Designing an antibody against an EthD domain-containing protein

This site on an EthD domain-containing protein from saccharomyceta poses a mixed chemical problem. Helices and loops place acidic and basic side chains beside nonpolar ones, so an antibody must cover greasy surface while accommodating charges and backbone polar groups. All structures and effects described here are computed, with the predictions judged at the interface, and none is measured.

The target sequence: MSFNLLILYACHDDAKFDMQYYLHVHMPLVERYWRPAGLLGWKVIEFGAHHQSGDYAGCPPPRIANLMTWEDEESYCAASKGPGASEICADAMTFSNRKPIFITGTTVDMG

The starting antibody Fv, the first working design: VH: EVQLVQSGAEVKKPGESLKISCKGSGYTFTRVIIGWVRQMPGKGLEWMGIIKLHIDDIRYSPSFQGQVTISADKSISTAYLQWSSLKASDTAMYYCARDGVPAERQTFWGQGTLVTVSS VL: DIQMTQSPSSLSASVGDRVTITCRASQSDLVVLNWYQQKPGKAPKLLIYADTNLQSGVPSRFSGSGSGTDFTLTISSLQPEDFATYYCQQLDFNHYTFGQGTKVEVK

Folding the sequences together gives this model.
Amino acid sequence: MSFNLLILYACHDDAKFDMQYYLHVHMPLVERYWRPAGLLGWKVIEFGAHHQSGDYAGCPPPRIANLMTWEDEESYCAASKGPGASEICADAMTFSNRKPIFITGTTVDMG
Amino acid sequence: EVQLVQSGAEVKKPGESLKISCKGSGYTFTRVIIGWVRQMPGKGLEWMGIIKLHIDDIRYSPSFQGQVTISADKSISTAYLQWSSLKASDTAMYYCARDGVPAERQTFWGQGTLVTVSS
Amino acid sequence: DIQMTQSPSSLSASVGDRVTITCRASQSDLVVLNWYQQKPGKAPKLLIYADTNLQSGVPSRFSGSGSGTDFTLTISSLQPEDFATYYCQQLDFNHYTFGQGTKVEVK
Repeated sequence: MSFNLLILYACHDDAKFDMQYYLHVHMPLVERYWRPAGLLGWKVIEFGAHHQSGDYAGCPPPRIANLMTWEDEESYCAASKGPGASEICADAMTFSNRKPIFITGTTVDMG
Repeated sequence: EVQLVQSGAEVKKPGESLKISCKGSGYTFTRVIIGWVRQMPGKGLEWMGIIKLHIDDIRYSPSFQGQVTISADKSISTAYLQWSSLKASDTAMYYCARDGVPAERQTFWGQGTLVTVSS
Repeated sequence: DIQMTQSPSSLSASVGDRVTITCRASQSDLVVLNWYQQKPGKAPKLLIYADTNLQSGVPSRFSGSGSGTDFTLTISSLQPEDFATYYCQQLDFNHYTFGQGTKVEVK
């Protein structure tokens, strides 16, 4: 079953995020290293304020997410320690002023 | 070609203000991180703060928070480091540097600005 | 604040020697680490960025290794132009802290 990395950005009131850099510079860098390493696809979501509900305990809701789907957990773990990983990590400091949140999990079922 | 050219050496007295500059050329100035670094005579490198130009974010080292002001003028591709009231202990070499971000795979340093503060 | 412990503070070496310089971060959530070379009267020069990546134009005798909190710069066969001071720098979202430096001197 596929393995997922969900990255949450801009989870703070003072968060700043450069979407144009992310889409046109950062994601090509990610694809160069991680597509050959088992990255199957990704989806970038920008959340609107009026589409959020509920409370986040002590944390404002994220404004951007990226759902990355991998062949399996082994592929993700190897890629996260492999060629390009440090470069991809360092590049995050260019487009964001806040550390992203990483959440991983296995796909259980699909509709 | 990428260049960072800093303003010339300064000789100042305690209590005076100062603003030094770092002018970039040969790249898109608004898509970079500019850092300021102090090197006291015979000592190591100390980061002072950074400005992320394309998201307009400024962060200071705790040791320099409230001691200096970092700013930029994007229209002339120039970053600034500023003191409102210099101390003799501010005598040092000051560098600006463009951070080595992976997309460009390069870091560039200015030539340094020597600031001497003495009575 | 993040503390970078760099060792040794100085070392004496001969041309041809293998030189190893280490940095230890006080925190394990380090994003990346850079290595710089500085000669007297000159601005620092980037050697290694993001842990292990050799900067363009830097000789292959330089290499970076390590992860987490422990990092190493290695010069496999020291050359005359390598006598200099070396710095590590941790980069994360809040901190850009330098180690205290390692002076590599002729023996």

Numbering runs sequentially along each chain.

What does heavy-chain P to H at position 102 do? The proline rests against target E87, A90 and D91. The edit is predicted to be tolerated, with no real gain, and is not kept. Histidine hydrogen-bonds to D91, but heavy-chain R105 loses its salt bridge to target E87, so gains and losses may cancel.

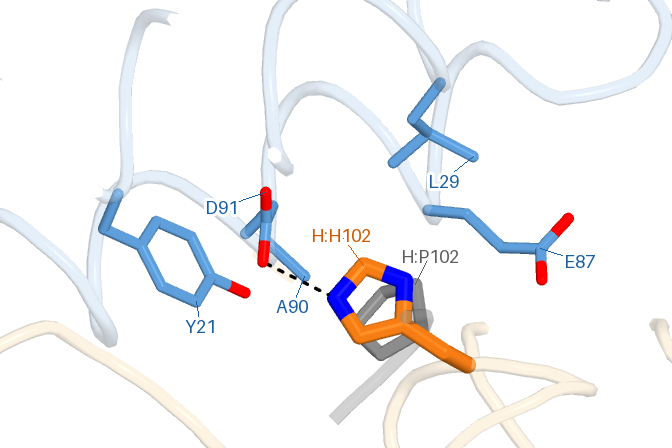
Heavy-chain P to H at position 102 near target E87, A90 and D91, with the old side chain gray, the new one orange and target residues blue. The close-ups each come from a single predicted structure, whose polar contacts are dashed; the text follows the consensus of the predictions, so the two can differ.

What about heavy-chain D to E at position 56? The aspartate makes a backbone hydrogen bond to target K16. Predicted binding is essentially unchanged, and D stays. Glutamate makes the same bond, which probably depends little on side-chain length.

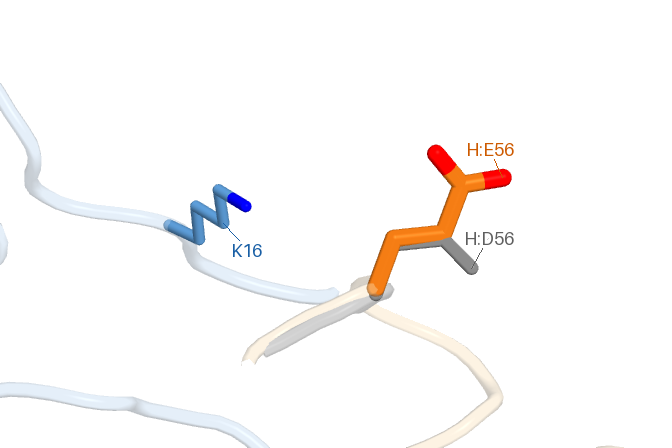
Heavy-chain D to E at position 56, beside target K16.

How does heavy-chain D to S at position 57 fare? The aspartate touches and hydrogen-bonds to target N97. The edit is computed to be favorable and enters the working design. Serine only grazes target K16 and N97, but heavy-chain R59 gains a salt bridge to target D14, and heavy-chain R31 reaches target Y21. Removing the charge may let neighboring residues settle better.

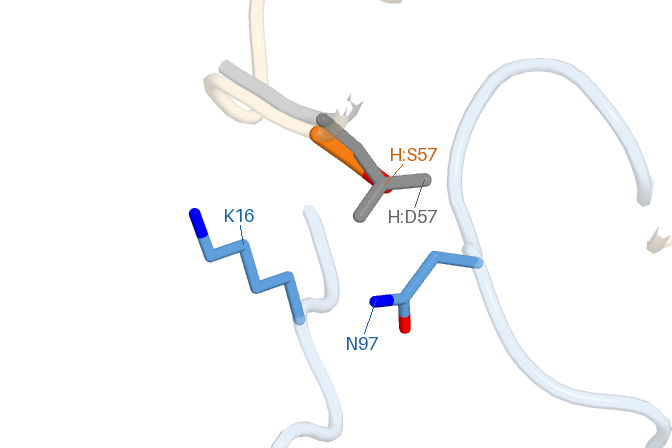
Heavy-chain D to S at position 57, with target K16 and N97.

What if heavy-chain S to D at position 57 accompanies heavy-chain P to Q at position 102? The serine brushes target K16 and N97, and the proline contacts target E87 and D91. Predicted affinity is lower, and neither edit is kept. Aspartate bonds to N97 again, glutamine shifts to target V25 and L29, and the heavy-chain R105 salt bridge disappears. Undoing the earlier gain plausibly contributes, leaving glutamine's share unclear.

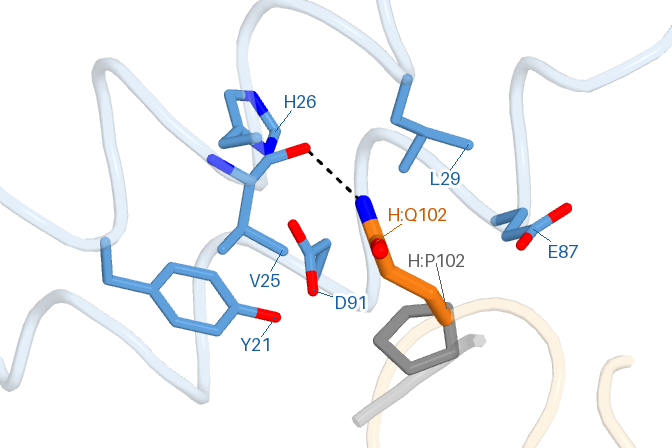
Heavy-chain P to Q at position 102, with target V25, L29, E87 and D91.

What follows from light-chain V to Q at position 32? The valine sits against target S86, C89 and A90. Predicted binding is much weaker, so V remains. Glutamine holds only A90, and neighboring light-chain L30 loses target C89 and K99. A long polar side chain seems ill suited to this patch of small helix residues.

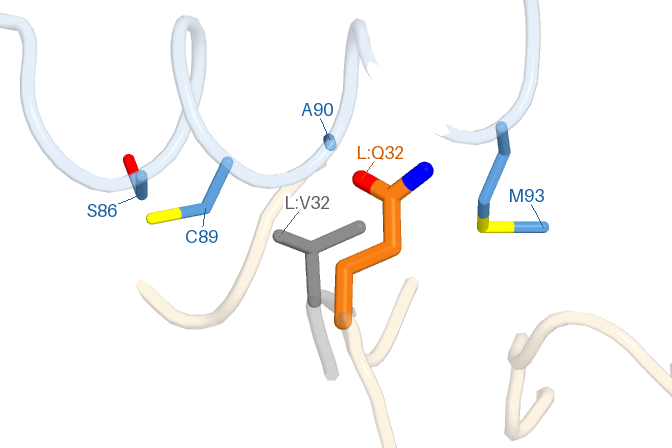
Light-chain V to Q at position 32, facing target S86, C89 and A90.

How do heavy-chain D to N at position 56, light-chain Q to N at position 27 and light-chain L to W at position 91 act together? The aspartate bonds through backbone to target K16, the glutamine has no consistent contact, and the leucine touches target M93. The mutant is predicted to be severely damaging and is dropped. It cannot be placed reliably on the target. Tryptophan might crowd M93, but no edit can be singled out.

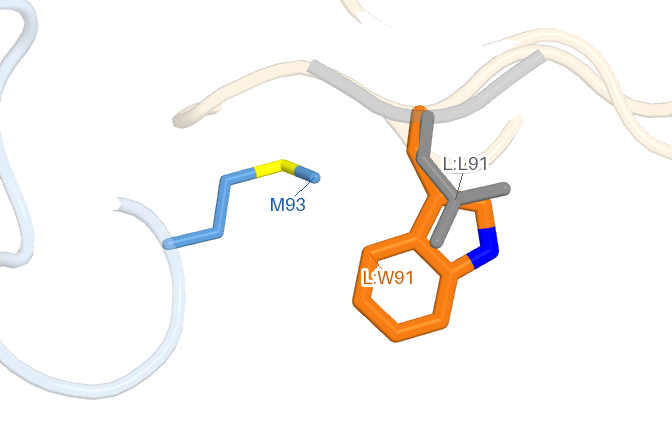
Light-chain L to W at position 91, beside target M93.

What about light-chain Y to N at position 49 with light-chain L to V at position 91? The framework tyrosine skims target A90, while the leucine meets target M93. Predicted affinity is far lower, and both edits are discarded. Valine still touches M93, asparagine finds no lasting partner, and light-chain L30 loses target P100 and F102. Either smaller side chain could leave nearby loops less supported.

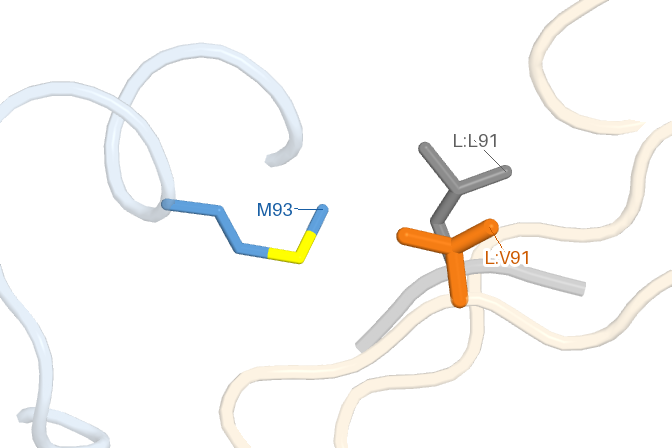
Light-chain L to V at position 91, beside target M93.

What is the effect of light-chain V to T at position 32? The valine covers target S86, C89 and A90. The edit is computed to be unfavorable and is set aside. Threonine retains only A90, and light-chain L30 slips off target K99, P100 and F102. Since threonine is shaped much like valine, polarity is the likely problem, as with glutamine.

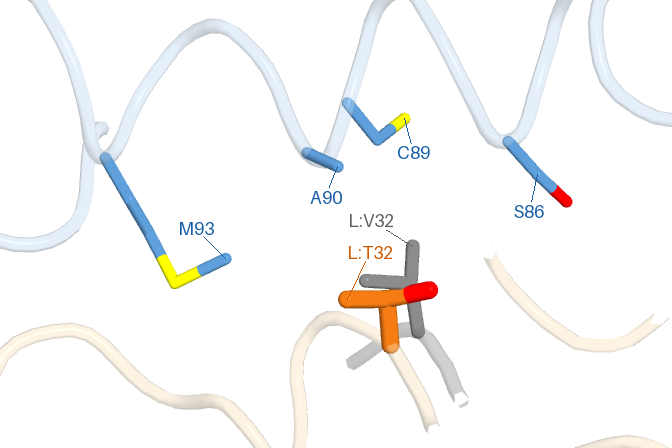
Light-chain V to T at position 32, facing target S86, C89 and A90.

What happens with heavy-chain I to T at position 55? The isoleucine lies among target K16, D18, S96 and N97, with a backbone hydrogen bond to K16. The edit is predicted to be highly damaging, so I stays. No trustworthy bound arrangement emerges, suggesting that nonpolar bulk is needed between these target loops.

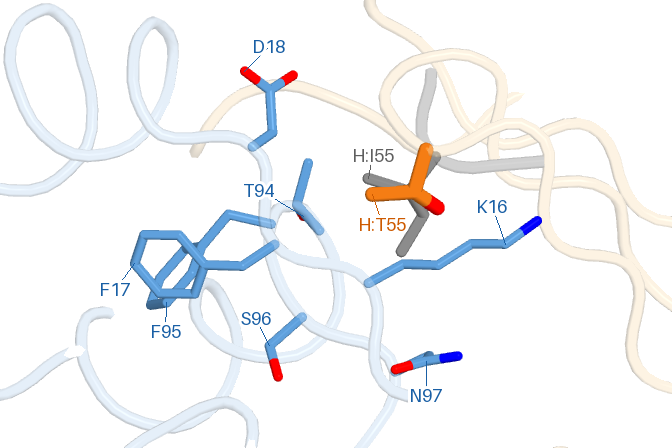
Heavy-chain I to T at position 55, among target K16, D18, S96 and N97.

What does light-chain D to N at position 51 do? The aspartate rests against target S86 and hydrogen-bonds to it. Predicted affinity is lower, and D remains. Asparagine still touches S86 but makes no hydrogen bond, while heavy-chain R59 loses its salt bridge to target D14 and light-chain L30 leaves target P100 and F102. The carboxylate is probably a better partner for the serine than a neutral amide.

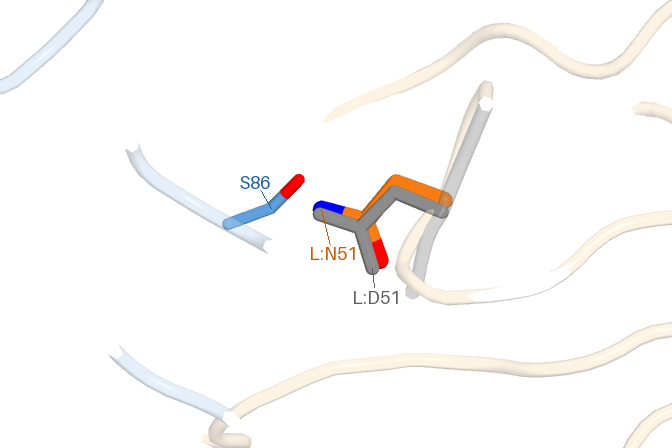
Light-chain D to N at position 51, beside target S86.

How does a mutant fare with heavy-chain I to Q at position 55, heavy-chain P to K at position 102 and light-chain F to Q at position 93? The isoleucine lies among target K16, D18, S96 and N97, the proline touches target E87 and D91, and the phenylalanine spans target A92, M93, S96 and R98 through P100. Predicted binding is far weaker, and nothing is kept. The antibody's placement on the target is uncertain. Losing isoleucine may be enough, given the threonine result at that position, so the other edits cannot be judged.

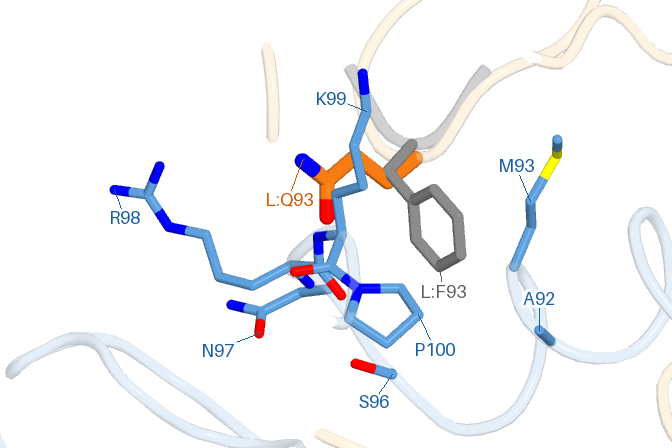
Light-chain F to Q at position 93, with the mutant laid onto the working design's pose beside target A92, M93 and S96 through P100.

What comes of heavy-chain K to R at position 52, light-chain V to F at position 31 and light-chain N to Q at position 94? The lysine hydrogen-bonds to the backbone of target M93 and S96, the valine grazes target C89 and M93, and the asparagine brushes target N97. The combination is predicted to be advantageous and becomes the working design. Arginine keeps the M93 bond and leans on N97, phenylalanine remains marginal, and glutamine bonds to the N97 backbone and touches target R98. Longer reach toward this loop may help, though the credit cannot be divided.

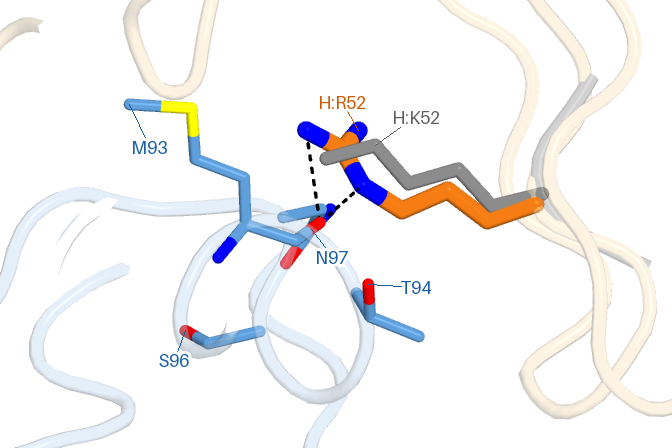
Heavy-chain K to R at position 52, with target M93, S96 and N97.

What about heavy-chain H to S at position 54, heavy-chain S to Q at position 57 and light-chain L to D at position 30? The histidine contacts target D18 and bonds to the target T94 backbone, the serine now bonds to target N97, and the leucine covers target C89, K99, P100 and F102. Predicted affinity is lower, and the edits are dropped. The new serine loses T94, and glutamine touches target K16 and N97 without a hydrogen bond. Aspartate keeps only K99, forming a salt bridge as light-chain D29 loses its own. That exchange probably cannot repay the lost packing and bonds.

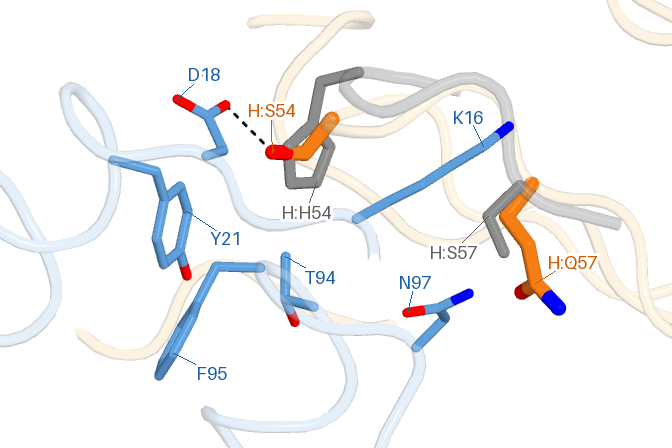
Heavy-chain H to S at position 54 and S to Q at position 57, with target K16, D18, T94 and N97.

What does heavy-chain H to N at position 54 do? The histidine touches target D18 and T94, bonding to the latter's backbone. Predicted binding is stronger, and N is carried forward. Asparagine preserves that bond and adds one to D18, so its amide appears well sized to link both partners.

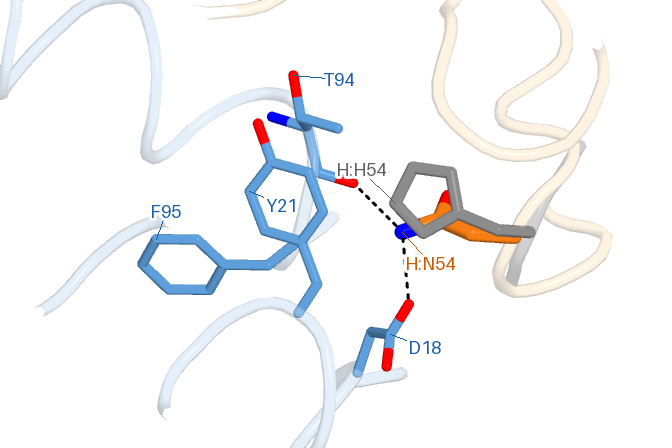
Heavy-chain H to N at position 54, with target D18 and T94.

How do light-chain L to V at position 33 and light-chain F to W at position 93 fare together? The leucine has no regular target contact, while the phenylalanine lies along target A92, M93 and S96 through P100. The pair is computed to be favorable, and both join the working design. Valine stays off the target, and tryptophan covers the same stretch while hydrogen-bonding to the A92 backbone. Its ring NH offers a plausible explanation, although an indirect effect of valine remains possible.

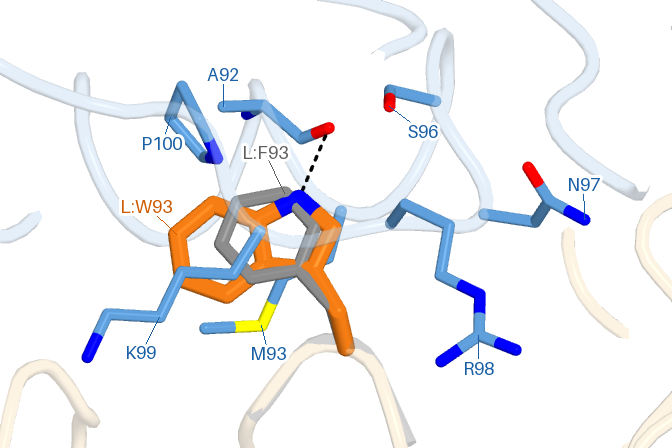
Light-chain F to W at position 93, along target A92, M93 and S96 through P100.

What if heavy-chain S to N at position 57 joins light-chain V to L at position 32 and light-chain D to N at position 51? The serine skims target K16 and N97, the valine meets target S86, C89 and A90, and the aspartate touches S86. The mutant is predicted to be damaging and is not adopted. The heavy-chain asparagine rests on N97, leucine retains valine's contacts, and the light-chain asparagine leaves S86. That last edit is computed to be unfavorable alone and may contribute here, so leucine's effect is unresolved.

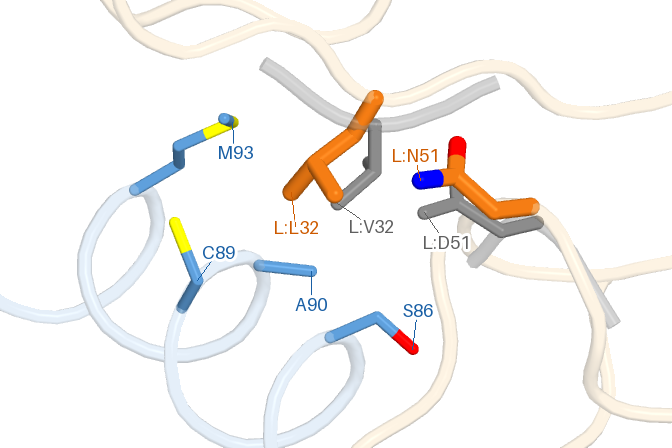
Light-chain V to L at position 32 and D to N at position 51, with target S86, C89 and A90.

What is the effect of heavy-chain R to M at position 31? The arginine lies against target Y21. Predicted affinity is about the same, and R stays. Methionine makes the same contact, suggesting that packing matters more here than charge.

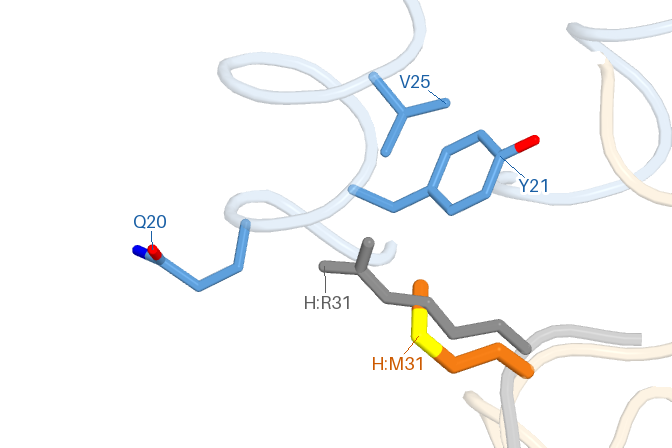
Heavy-chain R to M at position 31, beside target Y21.

The best design carries heavy-chain R52, N54 and S57 with light-chain F31, V33, W93 and Q94. Its interface is modelled with confidence, and its predicted binding is much stronger than at the start.

Its sequence: VH: EVQLVQSGAEVKKPGESLKISCKGSGYTFTRVIIGWVRQMPGKGLEWMGIIRLNIDSIRYSPSFQGQVTISADKSISTAYLQWSSLKASDTAMYYCARDGVPAERQTFWGQGTLVTVSS VL: DIQMTQSPSSLSASVGDRVTITCRASQSDLFVVNWYQQKPGKAPKLLIYADTNLQSGVPSRFSGSGSGTDFTLTISSLQPEDFATYYCQQLDWQHYTFGQGTKVEVK

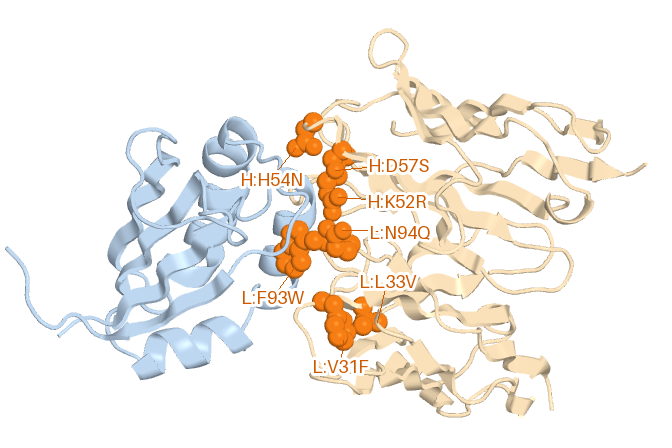
The final complex, with the target pale blue, the antibody pale orange and side chains that differ from the start as orange spheres.

So what does this target want from a binder? The predictions favor nonpolar side chains at heavy-chain 55, between the target loops, and at light-chain 32, against target S86, C89 and A90. The best design also places light-chain L30 on target C89 and F102 and a large aromatic at light-chain 93 along the target A92 to P100 stretch. Around this packing, heavy-chain R52 and N54 and light-chain Q94 bond to target backbone, with N54 also engaging target D18. Heavy-chain R105 and light-chain D29 pair with target E87 and K99.

The predictions also favor a small neutral residue at heavy-chain 57 and aspartate at light-chain 51, while heavy-chain 31, 56 and 102 allow some variation. They argue against polar replacements at heavy-chain 55 or light-chain 32 and, less certainly, against changing light-chain L91 or trading broad packing for a salt bridge.